# Side-chain edits in a minibinder against ketohydroxyglutarate aldolase

The surface that this binder covers on its target, a ketohydroxyglutarate aldolase sequence from Hyphomicrobiales, consists of a face of β-strands, their adjoining loops and an extended stretch near the C-terminus. The binder is a helical minibinder of 92 residues. All structures and outcomes described here are computed, and no affinity has been measured.

Target sequence: MSGMKLTVTVDAQHVSVTDQIAETLSQRGFKVERVSRRGGAIFGSAEASVAQQLRSVEGVQDVQPERGYQLPPMTDLVPQ

Starting binder sequence: QNEINLKAKSSEDFVKILDNIVDLLKEGKLKKGKYTKEEISAIIKQLAARYLSRIIIKRYIKALKEAEKNLSGSLAEIARYIIRGLEEALAQ

The two are predicted to dock like this:
């Protein structure tokens, strides 16, 4: 199975080290695609079996499927 | 270049847009562009509700309020309308 698109949320105490947490996740099999220090959010993908393990990494508050990725584009929402 | 562009296809895209907005506000370079202030609030609300968790929304509200403290005039007003959109998304 190809990887799941995931958003990892870093807890408040570790937001300042979000990049270090992203590296730890990468070592555990998470493919990091973007890191936002300001949001404390790490975007990427991993196999389903790996996704459960990511929650045990120190500083990780939550691991969830990427919000909205399965929904059609919001053409009426964003004018152009 | 420094104009608000709210075309997001994913949570990753929207976070990138918000990070750029905060950066440009702090630099005093953000321009409203083609959106009205009311459109900014409405679109931000809908994107945040669709793409962001409540934790991430709260973090961006905090970052925008910190950036706003050092602004005046139209930049401060733009920041307030973005914050309004995010706050309305939390109220849902």

In the starting model, the binder's first helix lies along target Arg34, Ser36, Arg38 and Phe43. Its second helix meets the target between Gly68 and Met74, and its third sits beside target Gly39. Each trial is compared with the parent sequence, meaning the best design up to that point.

## D19N

With D19N, the binder is predicted to grip the target less well. Asp19, in the first helix, forms a salt bridge with target Arg38 and a hydrogen bond with target Ser36. Asparagine loses both, keeping only a backbone hydrogen bond to Arg38. Since the two side chains are similar in size, the missing negative charge is the likely cause. The edit is dropped.

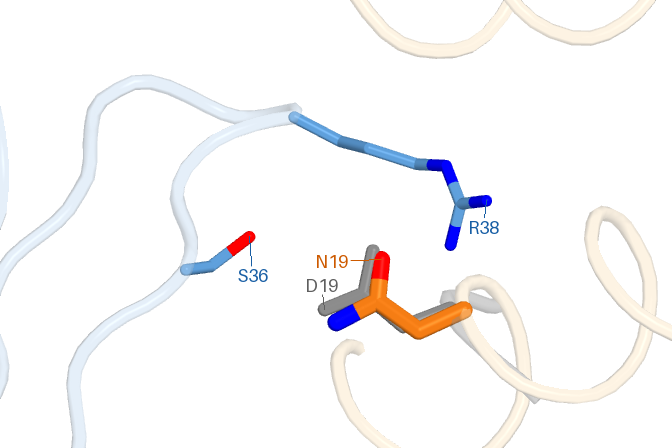
D19N beside target Ser36 and Arg38, with the old side chain gray, the new one orange and target residues blue, as in the other close-ups. Here and below, any dashes link polar atoms that lie close in one sampled model; the text follows the consensus of the predictions, so the two can differ.

## D19L and L52E

The binder with D19L and L52E is predicted to fall far short of the parent sequence. The model cannot place it reliably on the target, and neither edit is kept. Leucine cannot reproduce the polar side-chain bonds of Asp19, while glutamate puts a charge at a loop position whose backbone bonds to target Arg67. Either edit could be responsible.

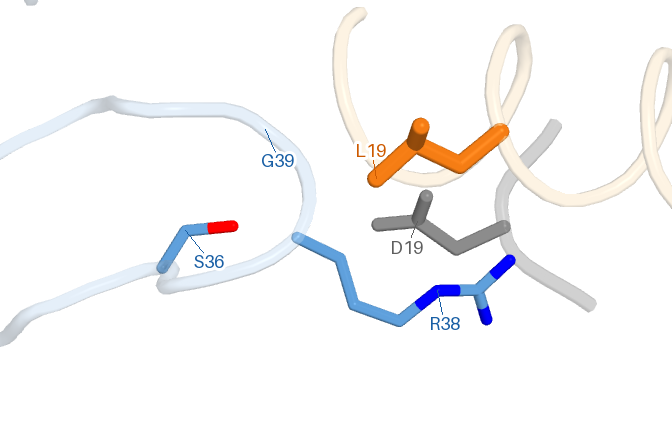
D19L with target Ser36, Arg38 and Gly39.

## R59K

R59K gives a much worse binder in the prediction, with no dependable bound position. Arg59, in the third helix, hydrogen-bonds to the backbone of target Val10 and Gly39 and rests against Gly39. Lysine preserves the charge but is shorter and lacks the flat guanidinium group, which probably allows arginine to bridge those separate parts of the chain. Arg59 stays.

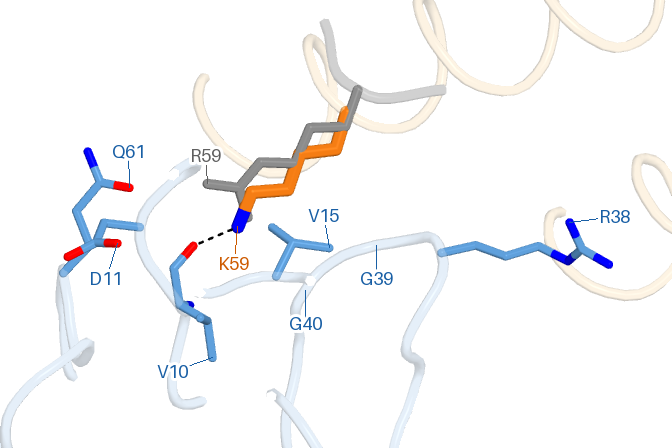
R59K near target Val10, Gly39 and Gly40.

## L6R and K34P

The combined L6R and K34P change seems to hurt predicted binding badly, leaving the placement uncertain, and is discarded. Both positions lie in binder loops. Leu6 only grazes target Val78, and Lys34 has no consistent target contact, so the contacts do not explain the result. A new charge or a rigid proline might disturb the binder's own fold.

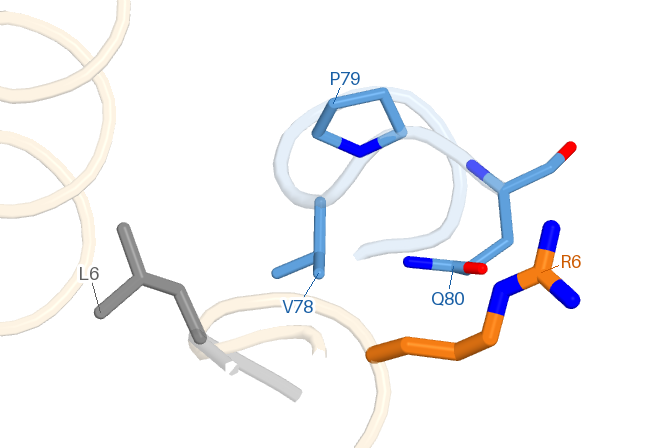
L6R, laid onto the earlier design's pose, with target Val78, Pro79 and Gln80.

## R59S

With R59S, predicted binding suffers severely, and again no reliable complex emerges. Serine can donate a hydrogen bond, but is presumably too short to reach the backbone of target Val10 and Gly39. Taken with the lysine result, this suggests that neither charge nor polarity alone can replace Arg59, which is retained.

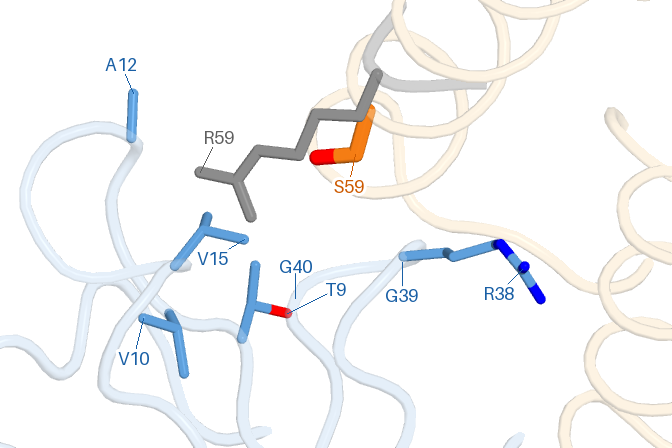
R59S near target Thr9, Val10 and Gly39.

## I56S

The modelled interface after I56S is plausibly far less stable, as the binder no longer has a well-defined position on the target. Ile56, in the third helix, makes only glancing contact with target Thr7, Thr9, Gly39 and Ala41, which hardly accounts for so large an effect. Its nonpolar bulk may shelter neighbouring bonds or support the binder's helices. The isoleucine remains.

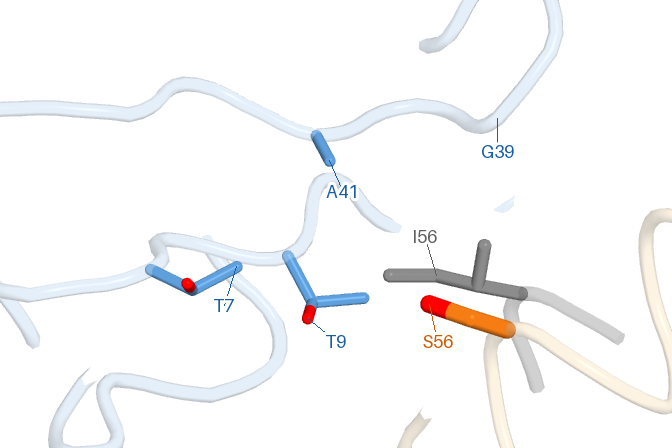
I56S with target Thr7, Thr9, Gly39 and Ala41.

## S10T

With S10T, the binder is expected to hold the target about as well as before. Ser10, in the loop preceding the first helix, only brushes target Glu66. Threonine leans against that residue and hydrogen-bonds to it, and binder Glu12 gains a backbone bond to it too. These additions bring no clear predicted benefit, and the parent sequence is unchanged.

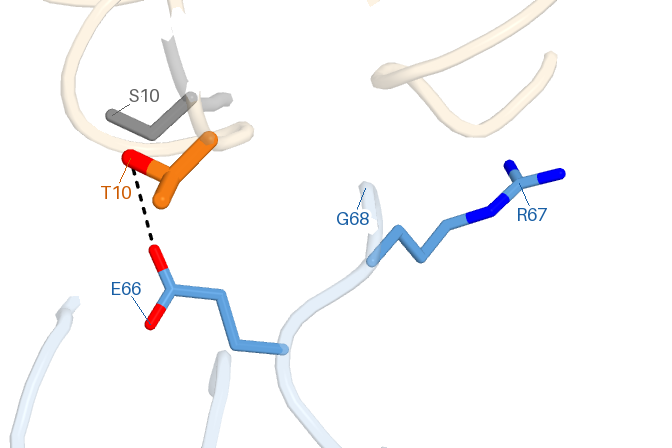
S10T with target Glu66, Arg67 and Gly68.

## R50F and Y60S

The binder with R50F and Y60S underperforms the parent sequence in the prediction. In the second helix, Arg50 hydrogen-bonds to the backbone of target Leu71 and Pro72 and touches Leu71 and Met74, whereas phenylalanine keeps only the nonpolar contact with Leu71. In the third helix, Tyr60 bonds to target Ser36 and covers Arg38 and Gly39, whereas serine makes no lasting contact. Either loss could matter, and both edits are dropped.

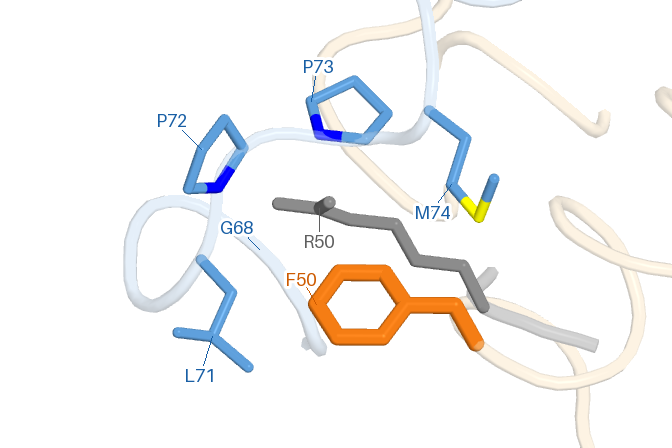
R50F with target Leu71, Pro72 and Met74.

## L6A

L6A yields a far worse predicted binder, which cannot be placed with any certainty. The faint contact of binder Leu6 with target Val78 does not explain this. Here the edit stands alone, so the leucine itself appears to matter, perhaps by holding the binder's N-terminal loop against its core. Leu6 is preserved.

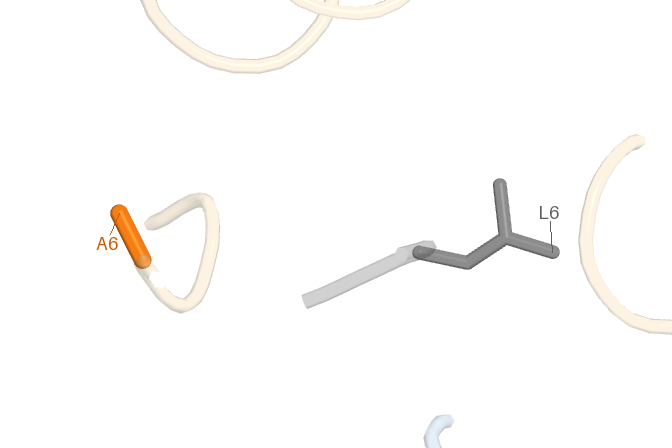
L6A, laid onto the earlier design's pose, with no target residue close enough to be drawn.

## Y51R and I56V

The Y51R and I56V change seems to hurt predicted binding and is not kept. Arginine at position 51, in the second helix, retains the tyrosine's contact with target Gly68 and adds a hydrogen bond to the backbone of Arg67. Val56 settles against target Gly39. However, binder Asp19 loses its bond to Ser36, and binder Arg50 lets go of Pro72 and Met74. These losses may outweigh the gains, though neither edit can be singled out.

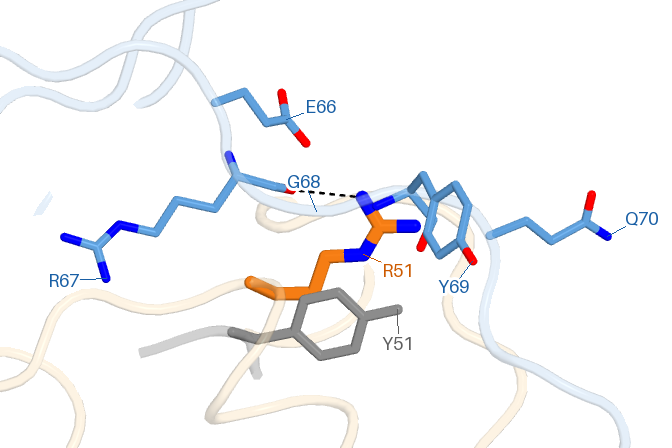
Y51R with target Arg67, Gly68 and Tyr69.

## Y51L

With Y51L, predicted binding improves. Where tyrosine rests on target Gly68, leucine lies against Arg67. Binder Ser11 trades its backbone bond to target Glu66 for a backbone-to-backbone bond with Arg67, and binder Glu12 gains a backbone bond to Glu66, although their like charges now sit close. Binder Arg50 loses its bond to Pro72. A compact nonpolar side chain may seat the target loop better than tyrosine or arginine does. Y51L enters the parent sequence.

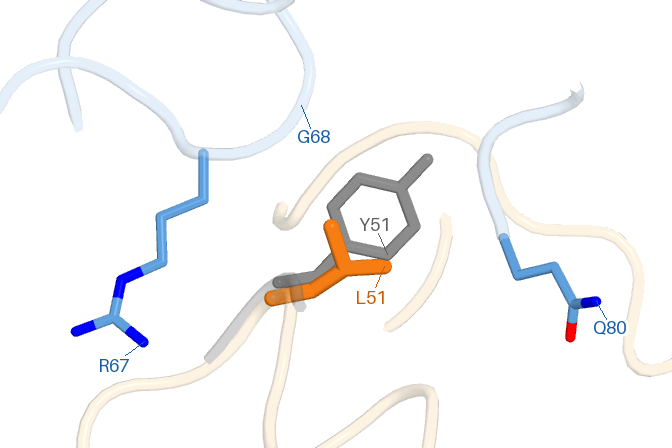
Y51L with target Arg67 and Gly68.

## E12K

The interface after E12K is plausibly more stable in the model. Glu12, in the first helix, sits near the like charges of target Glu33 and Glu66. Lysine forms a salt bridge with Glu33 while keeping the contacts with Arg34 and Phe43 and the backbone bond to Glu66. Replacing repulsion with attraction probably outweighs the new proximity to target Lys5. E12K is carried forward.

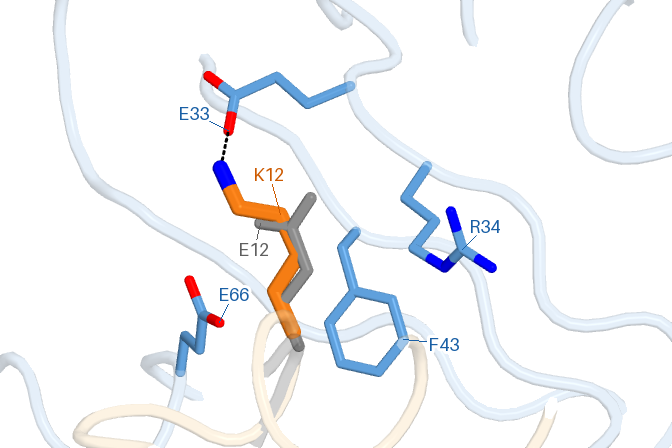
E12K with target Glu33, Arg34, Phe43 and Glu66.

## A63Y

With A63Y, the binder's predicted grip weakens. Ala63, in the third helix, is at the edge of contact with target Arg38. Tyrosine presses against that arginine, but binder Ser11 loses contact with target Phe43. The larger side chain may shift the binder at a cost elsewhere on the interface, and alanine stays.

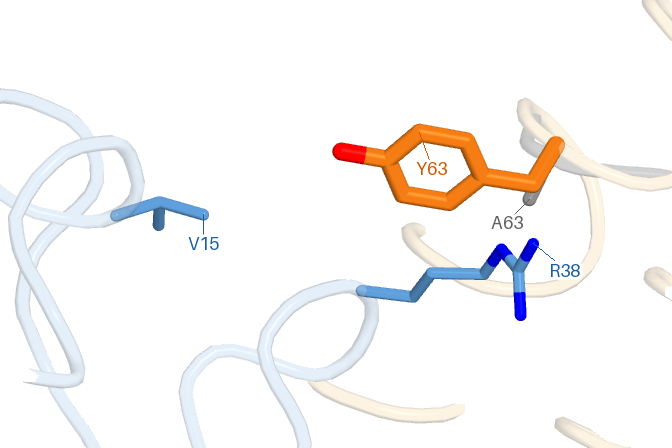
A63Y with target Val15 and Arg38, the old binder laid onto the new pose.

## R50N and Y60F

The binder with R50N and Y60F is predicted to outbind the parent sequence. By this stage Arg50 merely skims target Arg67, whereas asparagine fits against Tyr69. Phe60 gives up the tyrosine's hydrogen bond to target Ser36 but still covers Arg38 and Gly39, as the earlier serine did not. The ring may therefore matter more than its hydroxyl. Both edits are adopted, with their separate contributions unknown.

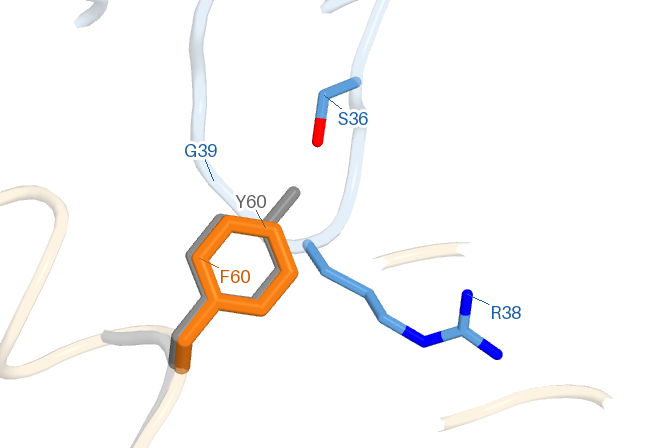
Y60F with target Ser36, Arg38 and Gly39, the old binder laid onto the new pose.

## E38K

E38K produces no clear change in predicted binding. Glutamate and lysine alike, at this position in the binder's second helix, come only just within reach of target Val78. With no charged partner in contact, the reversal probably has little to act on, and it is not adopted.

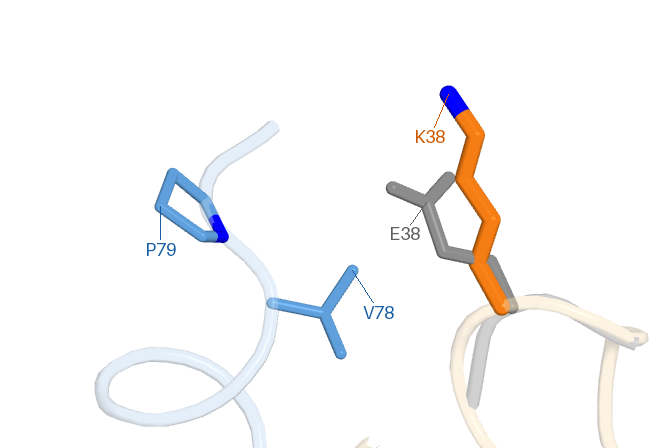
E38K with target Val78 and Pro79.

## S11Y

The S11Y change seems to hurt predicted binding greatly. Ser11, at the start of the first helix, nestles against target Glu66 and hydrogen-bonds to the Arg67 backbone through both its side chain and its own backbone. Tyrosine keeps only the backbone-to-backbone bond and lies against target Thr7 and Phe43 instead. The site appears to suit a small hydroxyl side chain, and Ser11 is retained.

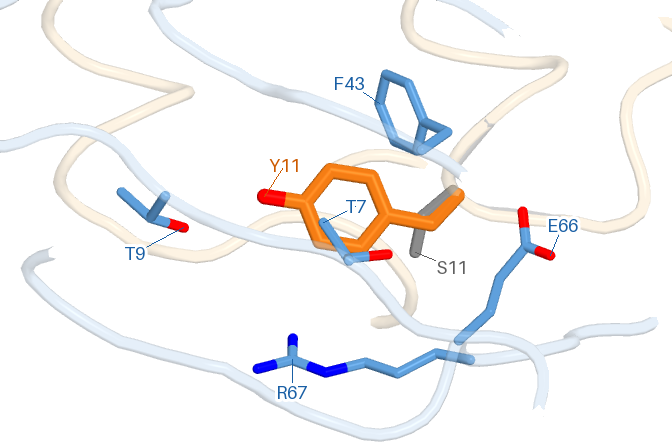
S11Y with target Thr7, Phe43, Glu66 and Arg67.

## K9Q and S53D

Under K9Q and S53D, predicted binding is essentially unaffected. Both positions lie in binder loops. Gln9 keeps the backbone pairing with target Tyr69 but loses the lysine's hydrogen bond to Gln70. Asp53 forms a salt bridge with target Arg67, which serine scarcely reaches. Gains and losses may cancel, or each may be small. Neither edit is carried forward.

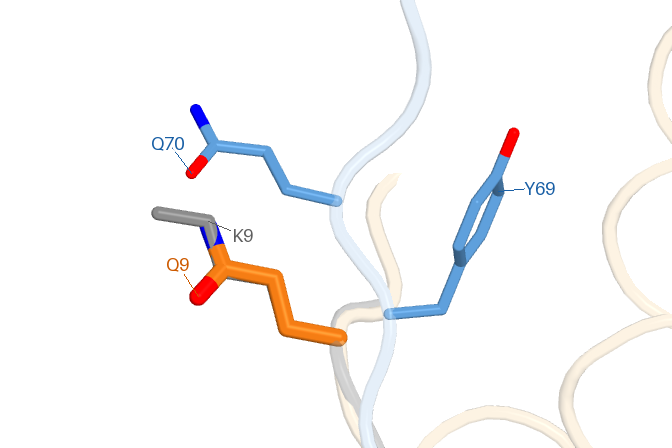
K9Q with target Tyr69 and Gln70.

## K9T

The modelled interface after K9T is plausibly as stable as before. Like glutamine, threonine forgoes the bond to target Gln70 while preserving the backbone pairing with Tyr69. This suggests that position 9 contributes mainly through its backbone. Lys9 stays.

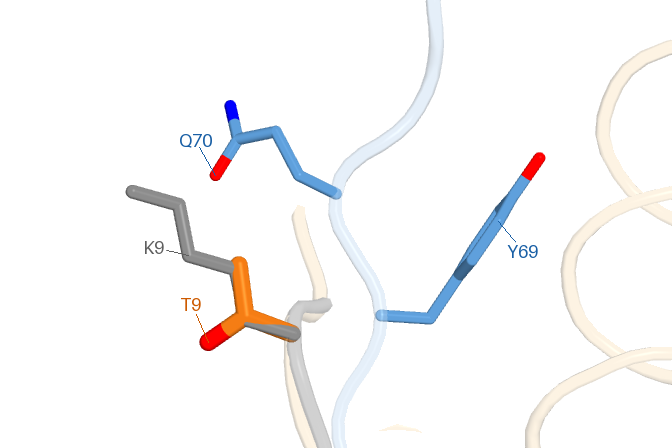
K9T with target Tyr69 and Gln70.

## E39D

With E39D, the binder is predicted to grip the target about equally well. Both acidic side chains, in the second helix, lie against target Met74, so the shorter one apparently suffices. The parent sequence is unchanged.

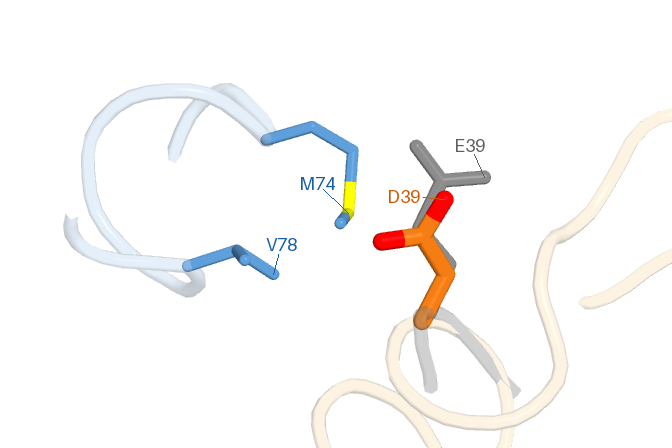
E39D with target Met74 and Val78.

## The final design and what the target favors

The best design carries E12K, R50N, Y51L and Y60F. It is predicted to bind far better than the starting design, and its interface is modelled with confidence.

Final binder sequence: QNEINLKAKSSKDFVKILDNIVDLLKEGKLKKGKYTKEEISAIIKQLAANLLSRIIIKRFIKALKEAEKNLSGSLAEIARYIIRGLEEALAQ

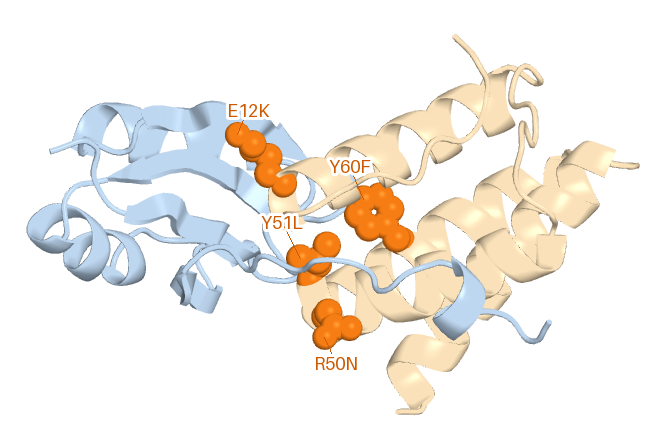
The whole final complex, with the target pale blue, the binder pale orange and side chains that differ from the start shown as orange spheres.

Around target Ser36, Arg38 and Gly39, the predictions favor aspartate at binder position 19 and arginine at 59, the latter bridging the backbone of target Val10 and Gly39. Binder Asp23 also pairs with Arg38, though it is untested. An aromatic ring appears to suit position 60, and near target Glu33, lysine is preferred to glutamate at position 12.

Along target Glu66 to Tyr69, the predictions favor a small serine at binder position 11, a compact leucine at 51 and backbone pairing from position 9. Asn50 fits here too, although its benefit is seen only together with Phe60. Binder Ile43 and Leu47, both untested, supply nonpolar contact with target Leu71.

The predictions argue against neutralizing Asp19, replacing Arg59 even with lysine, adding aromatic bulk at positions 11 or 63, and reducing Leu6 or Ile56 to small residues despite their faint target contacts. The substitutions tried at positions 9, 10, 38, 39 and 53 make little predicted difference, even where they add a hydrogen bond or salt bridge.